# Design review: a minibinder against Rhynchospora pectinesterase

The target is pectinesterase from Rhynchospora, possibly a single domain of it: MGFRNTAGAENHQAVALRISGDFGAFYKCRFDGFQDTLYTHTGRQFFRDCTVSGTIDFIFGNSAVVFQNCVIICNRPLDNQQNTITAHGRTDPNMKTGVVFQNCQIVADKALEADKAKLPSYLGRPWKLYSRAVIMESSIGDYIHPEGWFPWNGDFALKTLYFAEYGNTGPGASTAGRVKWGTFHVITKADATQFTAGAFINANNWLASTGVPNYLGFKA

The starting design is an 89-residue minibinder: SDDDELKAFALQNMPDLGVKLIVRVVPKSPGSDELDVHIKINGKPQVAEMDEDGELEFTFPSLDGKKLITLRLELDEDGEHVTVKLEVH

This is the structural model for those sequences.
């Protein structure tokens, strides 16, 4: 099952799916677009074995969301643009929201692969003051800029965001060149436990009746 | 577990429309390329069937009756995913 934005790169903001309800669950779904493809606005969601494609801020919103075993595809943006996969909208340090990729494959589409040297791509940027994004146990392609993360505007949110990486692999996984923001972290397994599906979205309590495959801790 | 038979699943709450949508896509029989689609709206099963081309269009009202929602399903060429489109009128 897929949710598709057919507007093309020339149309700046075209949402393929907006989710505002709690307890959303998606299995083997496809979400294609460019800027702002998937708007996980509020609540808790779980995506398993899904594919999400886009360019600028294409997974955004203020939900508590886990993408488990998903394929995250950067498409080719317009010339003079850059890709930003996530733009999480957490506005308060006490909110339990954030975007988590667990055991995902972060790849470029064919058009971007051809131009990846001139069109940079980033794991995310801070849409709101306490933006929170975690990439863990995921394969990161070589097209992701070594800095990994991109500012929103000037120094906005650089003292208050929470961006973290744990246990990633692939040619883009080195953290040696990442941003020097004090709010970017390479975290331990102990710290990463809070972002597993069981801990972060309490998935055991609501996924069982769906039949959607899942694991509550780290990948097996 | 029967998870090996589940081809696709979506659970989406649309509180502004008063709708909880559940879509389950499964083979008609084990190993079949033909698919059954099970749709529930606010807990109530709906009668729906994919056509011979692997496509389905299903229209239903919001809870207050002021909007119509059209669900479109299409089996992707990759055989792994079902493309869905939701339109609100």
């Amino acid at each position: 099952m897929g949710f598709r934005n057919t507007a093309g790169a020339e149309n700046h903001q075209a949402v393929a799916l907006r989710i505002s309800g709690d307890f959303g669950a998606f299995y083997k779904c496809r979400f294609d677009g460019f800027q702002d493809t998937l708007y996980t606005h509020t609540g808790r969601q779980f995506f398993r074995d899904c594919t999400v494609s886009g360019t600028i801020d294409f997974i955004f919103g203020n939900s508590a969301v886990v993408f488990q075993n998903c394929v995250i595809i950067c498409n080719r943006p317009l010339d003079n643009q850059q890709n930003t996969i996530t733009a999480h909208g957490r506005t308060d340090p006490n909110m339990k929201t954030g975007v988590v990729f667990q055991n995902c494959q972060i790849v470029a589409d064919k058009a971007l692969e051809a131009d990846k040297a001139k069109l940079p791509s980033y794991l995310g940027r801070p849409w709101k003051l306490y933006s929170r994004a975690v990439i863990m146990e995921s394969s990161i392609g070589d097209y992701i800029h070594p800095e990994g993360w991109f500012p929103w505007n000037g120094d906005f949110a650089l003292k208050t965001l929470y961006f973290a990486e744990y246990g990633n692999t692939g040619p883009g996984a080195s953290t040696a060149g990442r941003v020097k923001w004090g709010t970017f972290h390479v975290i331990t397994k102990a710290d990463a436990t809070q972002f597993t599906a069981g801990a972060f979205i309490n998935a055991n309590n609501w996924l069982a009746s769906t039949g959607v495959p899942n694991y509550l801790g780290f990948k097996a | 577990s029967d998870d090996d038979e589940l081809k696709a699943f979506a659970l989406q709450n649309m509180p502004d429309l008063g709708v909880k949508l559940i879509v389950r896509v499964v083979p008609k029989s084990p190993g079949s390329d033909e698919l059954d689609v099970h749709i529930k709206i606010n807990g109530k099963p709906q009668v729906a069937e994919m056509d011979e081309d692997g496509e389905l269009e299903f229209t239903f009202p919001s809870l207050d009756g002021k909007k119509l929602i059209t669900l479109r399903l299409e089996l992707d060429e990759d055989g792994e995913h079902v493309t869905v489109k939701l339109e609100v009128h």

All structures and binding outcomes here are computed predictions; none is measured.

## The binder's first strand and adjoining loops

Our model suggests that N13Q with P15H greatly hinders recognition of the target. In the starting design, binder N13 rests against target G21 and hydrogen-bonds to the D22 backbone, while binder P15 lies against target S20 and G21. The candidate cannot be placed reliably. Larger side chains may fit this target loop poorly, but neither edit is tested alone.

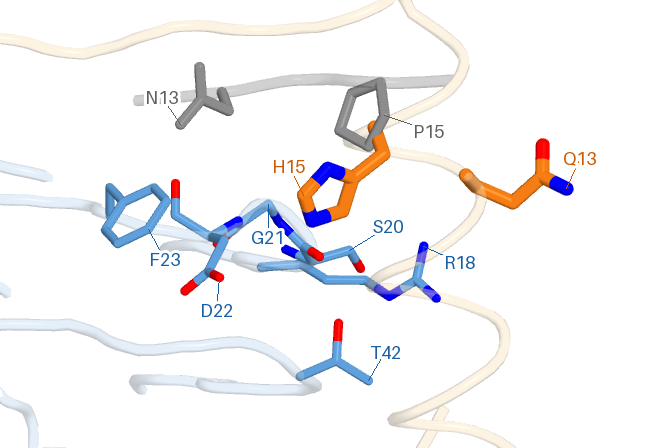
N13Q and P15H laid onto the earlier pose near target S20, G21 and D22, with old side chains gray, new ones orange and target residues blue. The close-ups each come from a single predicted structure, whose polar contacts are dashed; the text follows the consensus of the predictions, so the two can differ.

If the binder takes on L11F and K85L, its engagement with the target will likely be severely impaired. Binder F11 keeps the backbone hydrogen bond with target A25 and adds contact with F23, but binder N13 comes away from target G21. Position 85 only grazes target G2 either way. The rigid ring may displace the end of the strand.

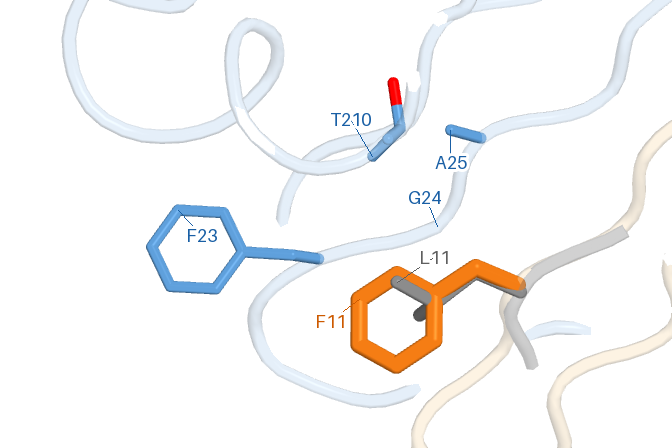
L11F beside target F23, A25 and T210.

The binder with L6P, F9H, Q12M and E80H is predicted to be a much weaker hit than the running best. Beforehand, binder L6 and F9 cover target Y27, with F9 also reaching A25, T210 and V212. Binder Q12 bonds to the target R18 backbone, and binder E80 pairs with target K28. No dependable pose emerges afterward. Polar histidine on F9's largely hydrophobic patch is one plausible cause.

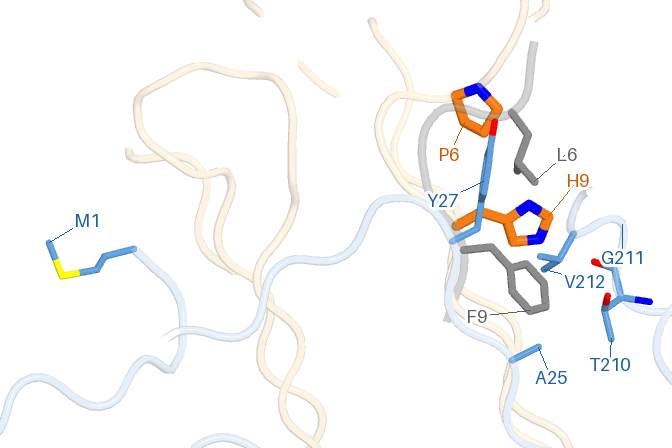
F9H and L6P near target Y27, T210 and V212.

The N13L and D78E candidate is compared with the running best, and its predicted binding is judged far worse. Binder L13 touches target D22 and F23, but cannot make asparagine's side-chain hydrogen bond to the D22 backbone. Binder E78 loses a faint contact with target R30. Elsewhere, contacts form with target I19, C29 and R30 while several with M1 disappear, so the cost may extend beyond the missing bond.

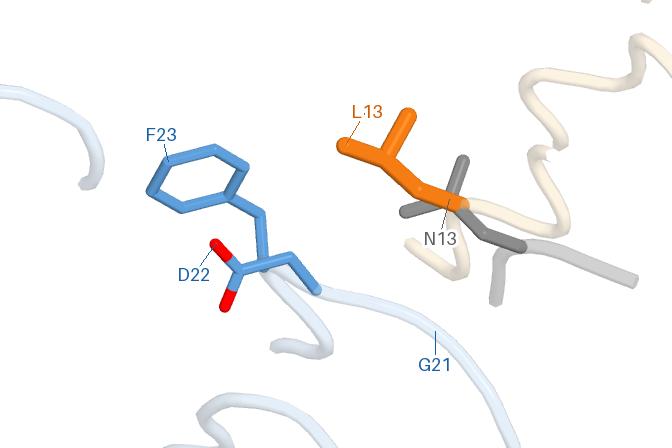
N13L beside target G21, D22 and F23.

A10M with K85R yields a binder expected to grip the target more firmly than the running best. Binder A10 touches target M1 and F26, whereas M10 rests on F26 alone. Position 85 goes from grazing target G2 to having no lasting contact. Methionine's long, flexible side chain may cover the aromatic ring better, although that edit is not isolated. Both edits carry forward.

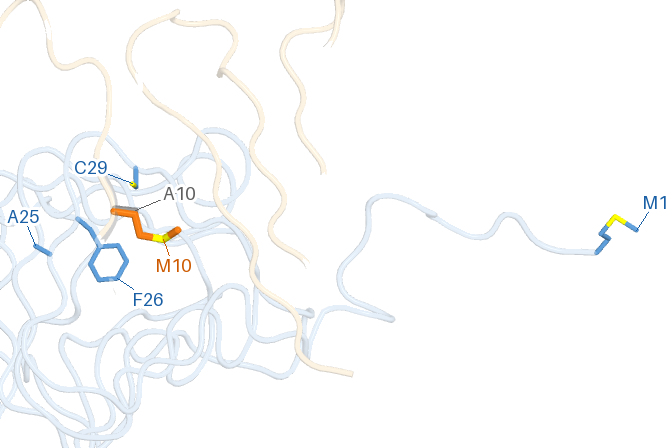
A10M near target M1, F26 and C29.

## Polar contacts around the paired strands

Our model suggests that L6P with R24K hinders recognition of the target. Binder P6 still lies against target Y27, but K24, on the binder's second strand, loses arginine's hydrogen bond to the target T210 backbone. Lysine's shorter reach or proline's rigidity could be responsible. New contacts from binder E5 to target Y27 and binder T83 to target F3 apparently do not compensate.

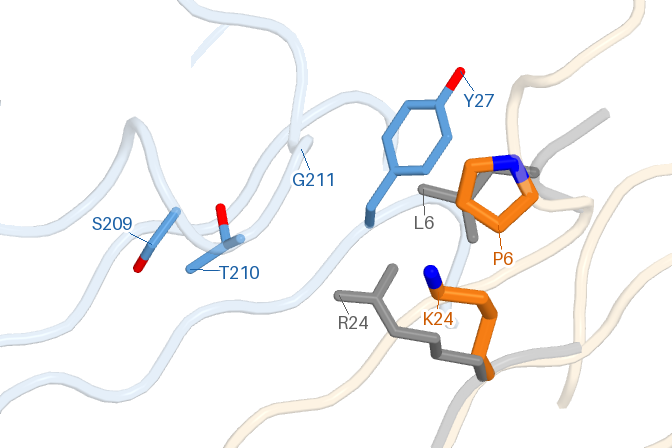
L6P and R24K near target Y27 and T210.

If the binder takes on M10I, N13V, D76Y and H81W, its engagement will likely be greatly impaired. Binder I10 adds contact with target C29, and binder Y76 adds a hydrogen bond to target R30. However, binder V13 trades its bonds to target G21 and D22 for a backbone bond with F23, and binder W81 loses the bond to target D49. The binder's Q12 hydrogen bond and E80 salt bridge also vanish, suggesting that the polar losses outweigh the gains.

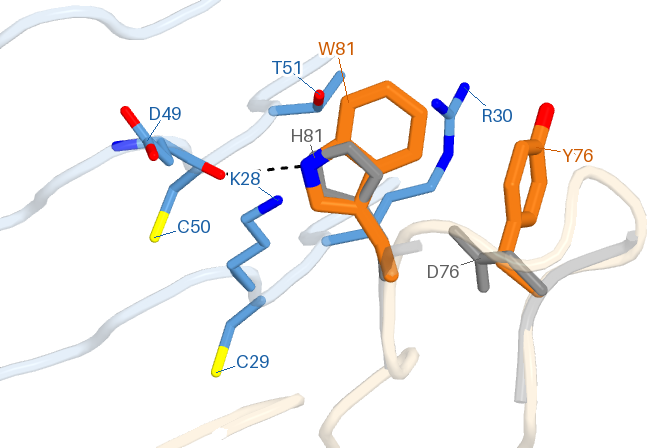
H81W and D76Y near target K28, R30 and D49.

The binder with Q12R, E80N and R85Q is a weaker predicted hit than the running best. Binder R12 keeps the hydrogen bond to the target R18 backbone and adds contact with L17, while binder Q85 merely brushes target N5. Neutral N80 gives up the salt bridge with target K28. That loss, or the new positive charge near target R18, may explain the decline.

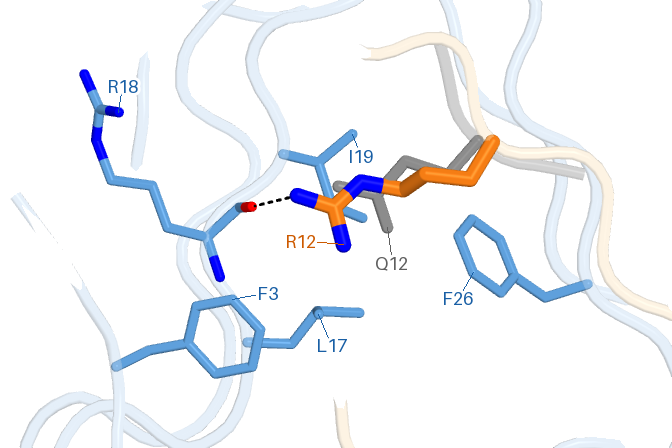
Q12R beside target L17, R18 and F26.

Set against the running best, the M10F, L11K, N13R and R24E candidate is judged far worse in predicted binding. Binder F10 reaches target C29 as well as F26, and binder K11 retains the backbone bond with target A25. Binder R13 keeps only its backbone bond with target G21, losing the D22 bond, and binder E24 no longer holds target T210. Replacing N13 again accompanies a large decline, though any of the edits could contribute.

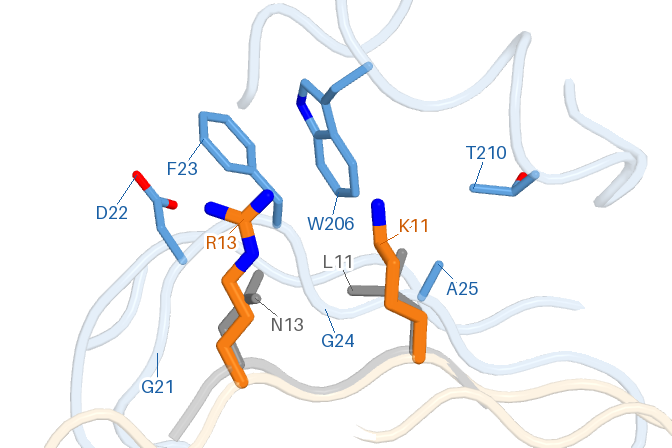
L11K and N13R near target G21, D22 and A25.

Combining R24D, E80Q and L86Y yields a binder modelled to grip much less firmly than the running best. Binder Y86, on the sixth strand, stays against target L17 and gains a hydrogen bond to the R18 backbone. Meanwhile, binder D24 loses the bond to target T210, and binder Q80 cannot form the salt bridge with target K28. These losses plausibly outweigh the new bond.

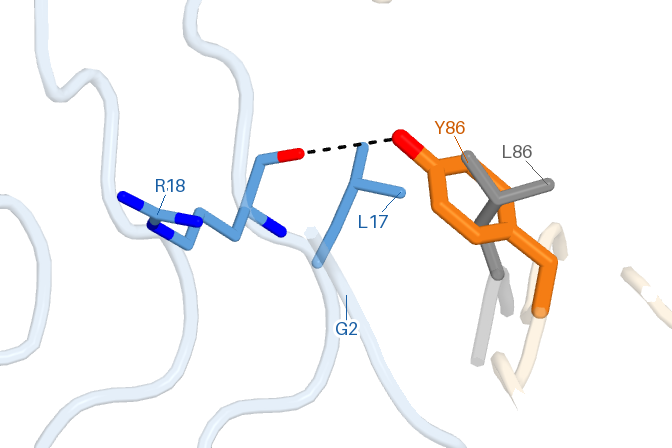
L86Y beside target L17 and R18.

Our model suggests that A8I, D16E and D76E together hinder recognition. Binder I8 only skims target Y27, K28 and C29, where alanine sits snugly against K28. Binder E16 loses aspartate's salt bridge with target R18 despite keeping its charge, so length may matter there. Binder position 76 stays on target R30, and contacts gained with target G211 and S20 do not rescue the candidate.

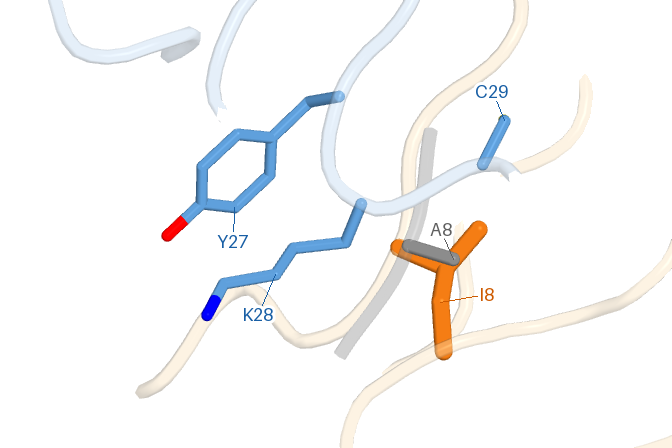
A8I beside target Y27, K28 and C29.

If the binder takes on D3E, L11I and L86R, its engagement will likely be impaired. Binder position 3 stays off the target, and I11 keeps its backbone bond with target A25. Binder R86 remains on target L17 and adds a bond to the R18 backbone. The losses lie elsewhere: binder F9 leaves target A25, and binder Q12 and R24 lose their hydrogen bonds. Isoleucine's branching near the backbone might disturb the strand, or R86 might compete with Q12.

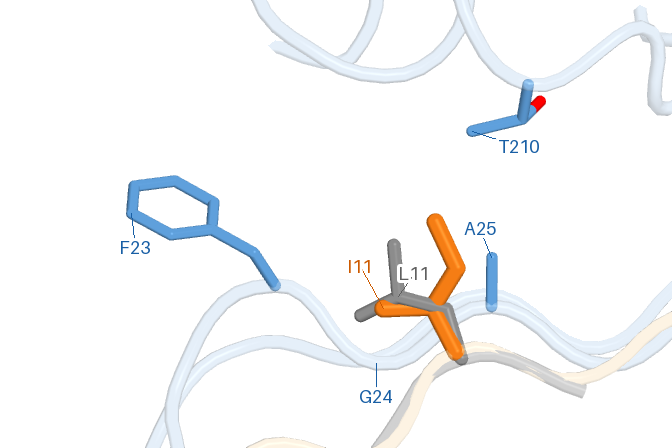
L11I near target F23, A25 and T210.

## The binder's fifth and sixth strands

The binder with E74K, T83I and L86M is predicted to be a stronger hit than the running best. Binder K74 gains contact with target F3, and binder I83 settles against target F3 and R30, where threonine only grazes R30. Binder M86 touches target L17 more lightly than leucine does. Better burial of the F3 ring is a reasonable explanation. Binder R24 loses its bond to target T210, so that bond appears dispensable here. All three edits carry forward.

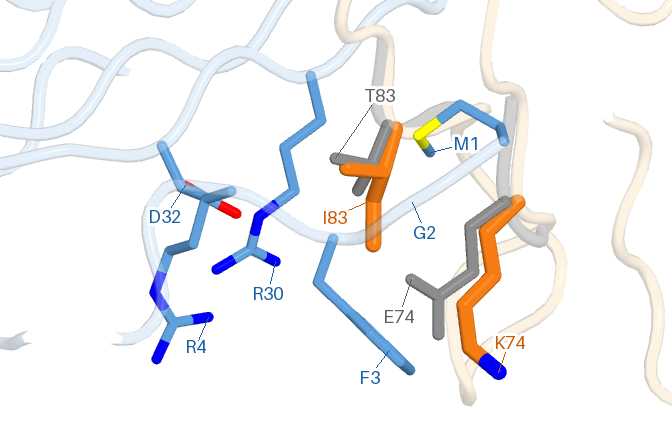
T83I and E74K near target F3 and R30.

The A8R, K74L and E80Y candidate is weighed against the running best, and its computed binding is far worse. The pose shifts: binder position 8 moves from target K28 to M1, binder L74 leaves target F3, and binder Y80 makes only glancing contacts. Binder H81 and V82 lose their hold on target K28, and H81 also loses its bond to target D49. Bulk at positions 8 and 80 may push the sixth strand out of place.

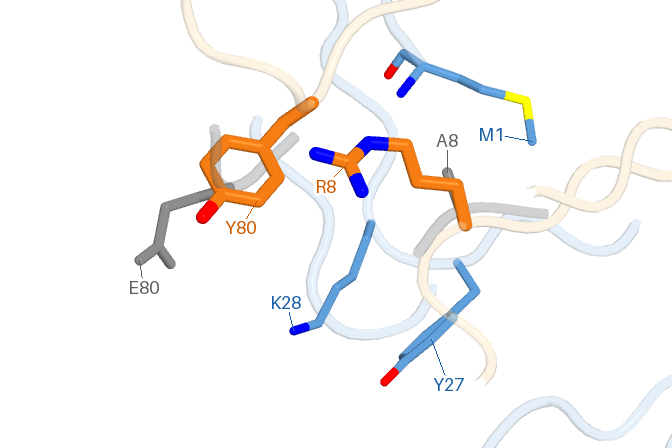
A8R and E80Y near target M1, Y27 and K28.

Combining S1D, Q12M, L63K and H81L yields a binder predicted to grip more firmly than the running best. Binder positions 1 and 63 remain without lasting contacts. Binder M12 exchanges the hydrogen bond to target R18 for nonpolar contact with L17 and F26. Binder L81 drops the bond to target D49, stays against C29 and forms backbone bonds with K28 and R30.

The pose shifts, bringing binder L6 onto target G211 and V212 and binder M10 onto target C29, while binder A8, V82 and I83 each lose a contact. Hydrophobic coverage and altered strand pairing may both contribute. Q12M also appears in an earlier, much weaker candidate, so its own effect is unresolved. All four edits carry forward.

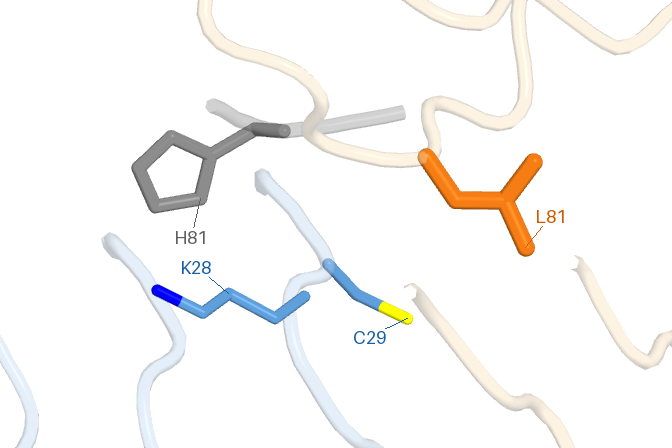
H81L beside target K28 and C29, with the old binder laid onto the new pose.

## Side chains flanking the strand contacts

Our model suggests that K7N with R85K does not appreciably affect recognition. Binder position 7 brushes target Y27 and K28 with either side chain, and position 85 has no persistent partner. Such light involvement fits the neutral result, and neither edit is kept.

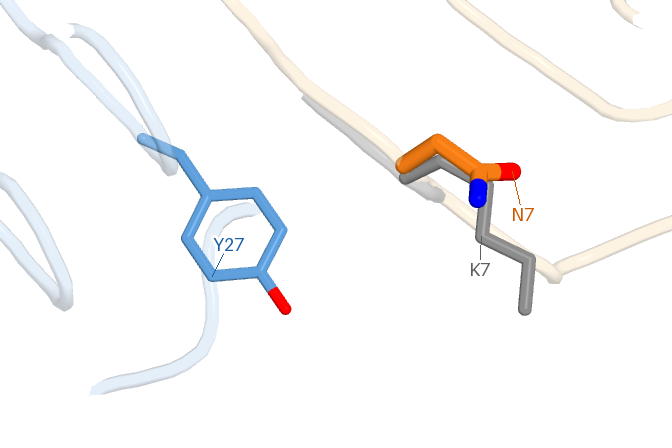
K7N beside target Y27.

If the binder takes on L11M and R85K, its engagement will likely be preserved. Binder M11 keeps the backbone bond with target A25 and adds contact with target F23, A25, W206 and T210, while binder K85 stays clear. The contacts do not explain why this brings no gain. The running best is unchanged.

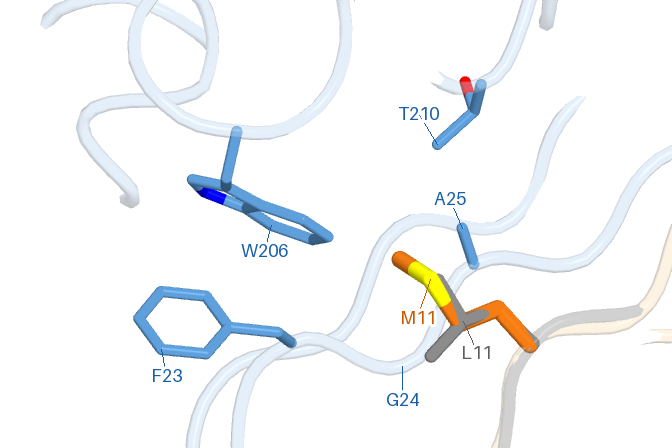
L11M near target F23, A25, W206 and T210.

## The whole interface

The overall best carries S1D, A10M, Q12M, L63K, E74K, H81L, T83I, K85R and L86M, and is predicted to bind far better than the start, with a confidently modelled interface.

Its sequence is: DDDDELKAFMLMNMPDLGVKLIVRVVPKSPGSDELDVHIKINGKPQVAEMDEDGELEFTFPSKDGKKLITLRLKLDEDGELVIVRMEVH

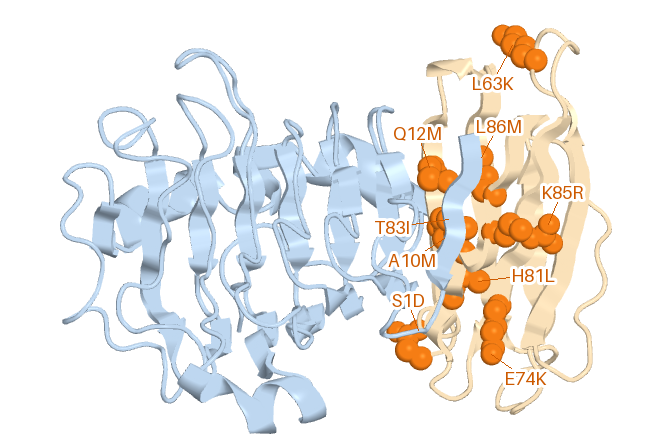
The final complex, with the target pale blue, the binder pale orange and side chains that differ from the start as orange spheres.

The predictions favor a binder whose first strand pairs with the backbone of target Y27 and A25 through positions 9 and 11. Nonpolar side chains surround this pairing: binder L6 and F9 cover target Y27 and V212, while binder M10 and M12 cover target F26 and reach C29 and L17 respectively. Leucine or methionine suits position 11. At the strand's end, the favored residues are binder N13, bonded to the target D22 backbone, binder P15 against target S20 and G21, and binder D16 paired with target R18.

On the sixth strand, the predictions favor an acidic residue at 80 and nonpolar ones at 81, 83 and 86. In the final pose, binder E80 forms its salt bridge with target R30, and binder L81 pairs with the backbone of target K28 and R30. Binder I83, M86 and V88 meet target L17, F3 and M1 respectively, and binder E87 pairs with target R4.

The predictions disfavor candidates that replace binder F9, N13, D16, R24 or E80, enlarge A8, or put proline at position 6. Each warning comes from combined edits, and those for N13 and E80 recur most often.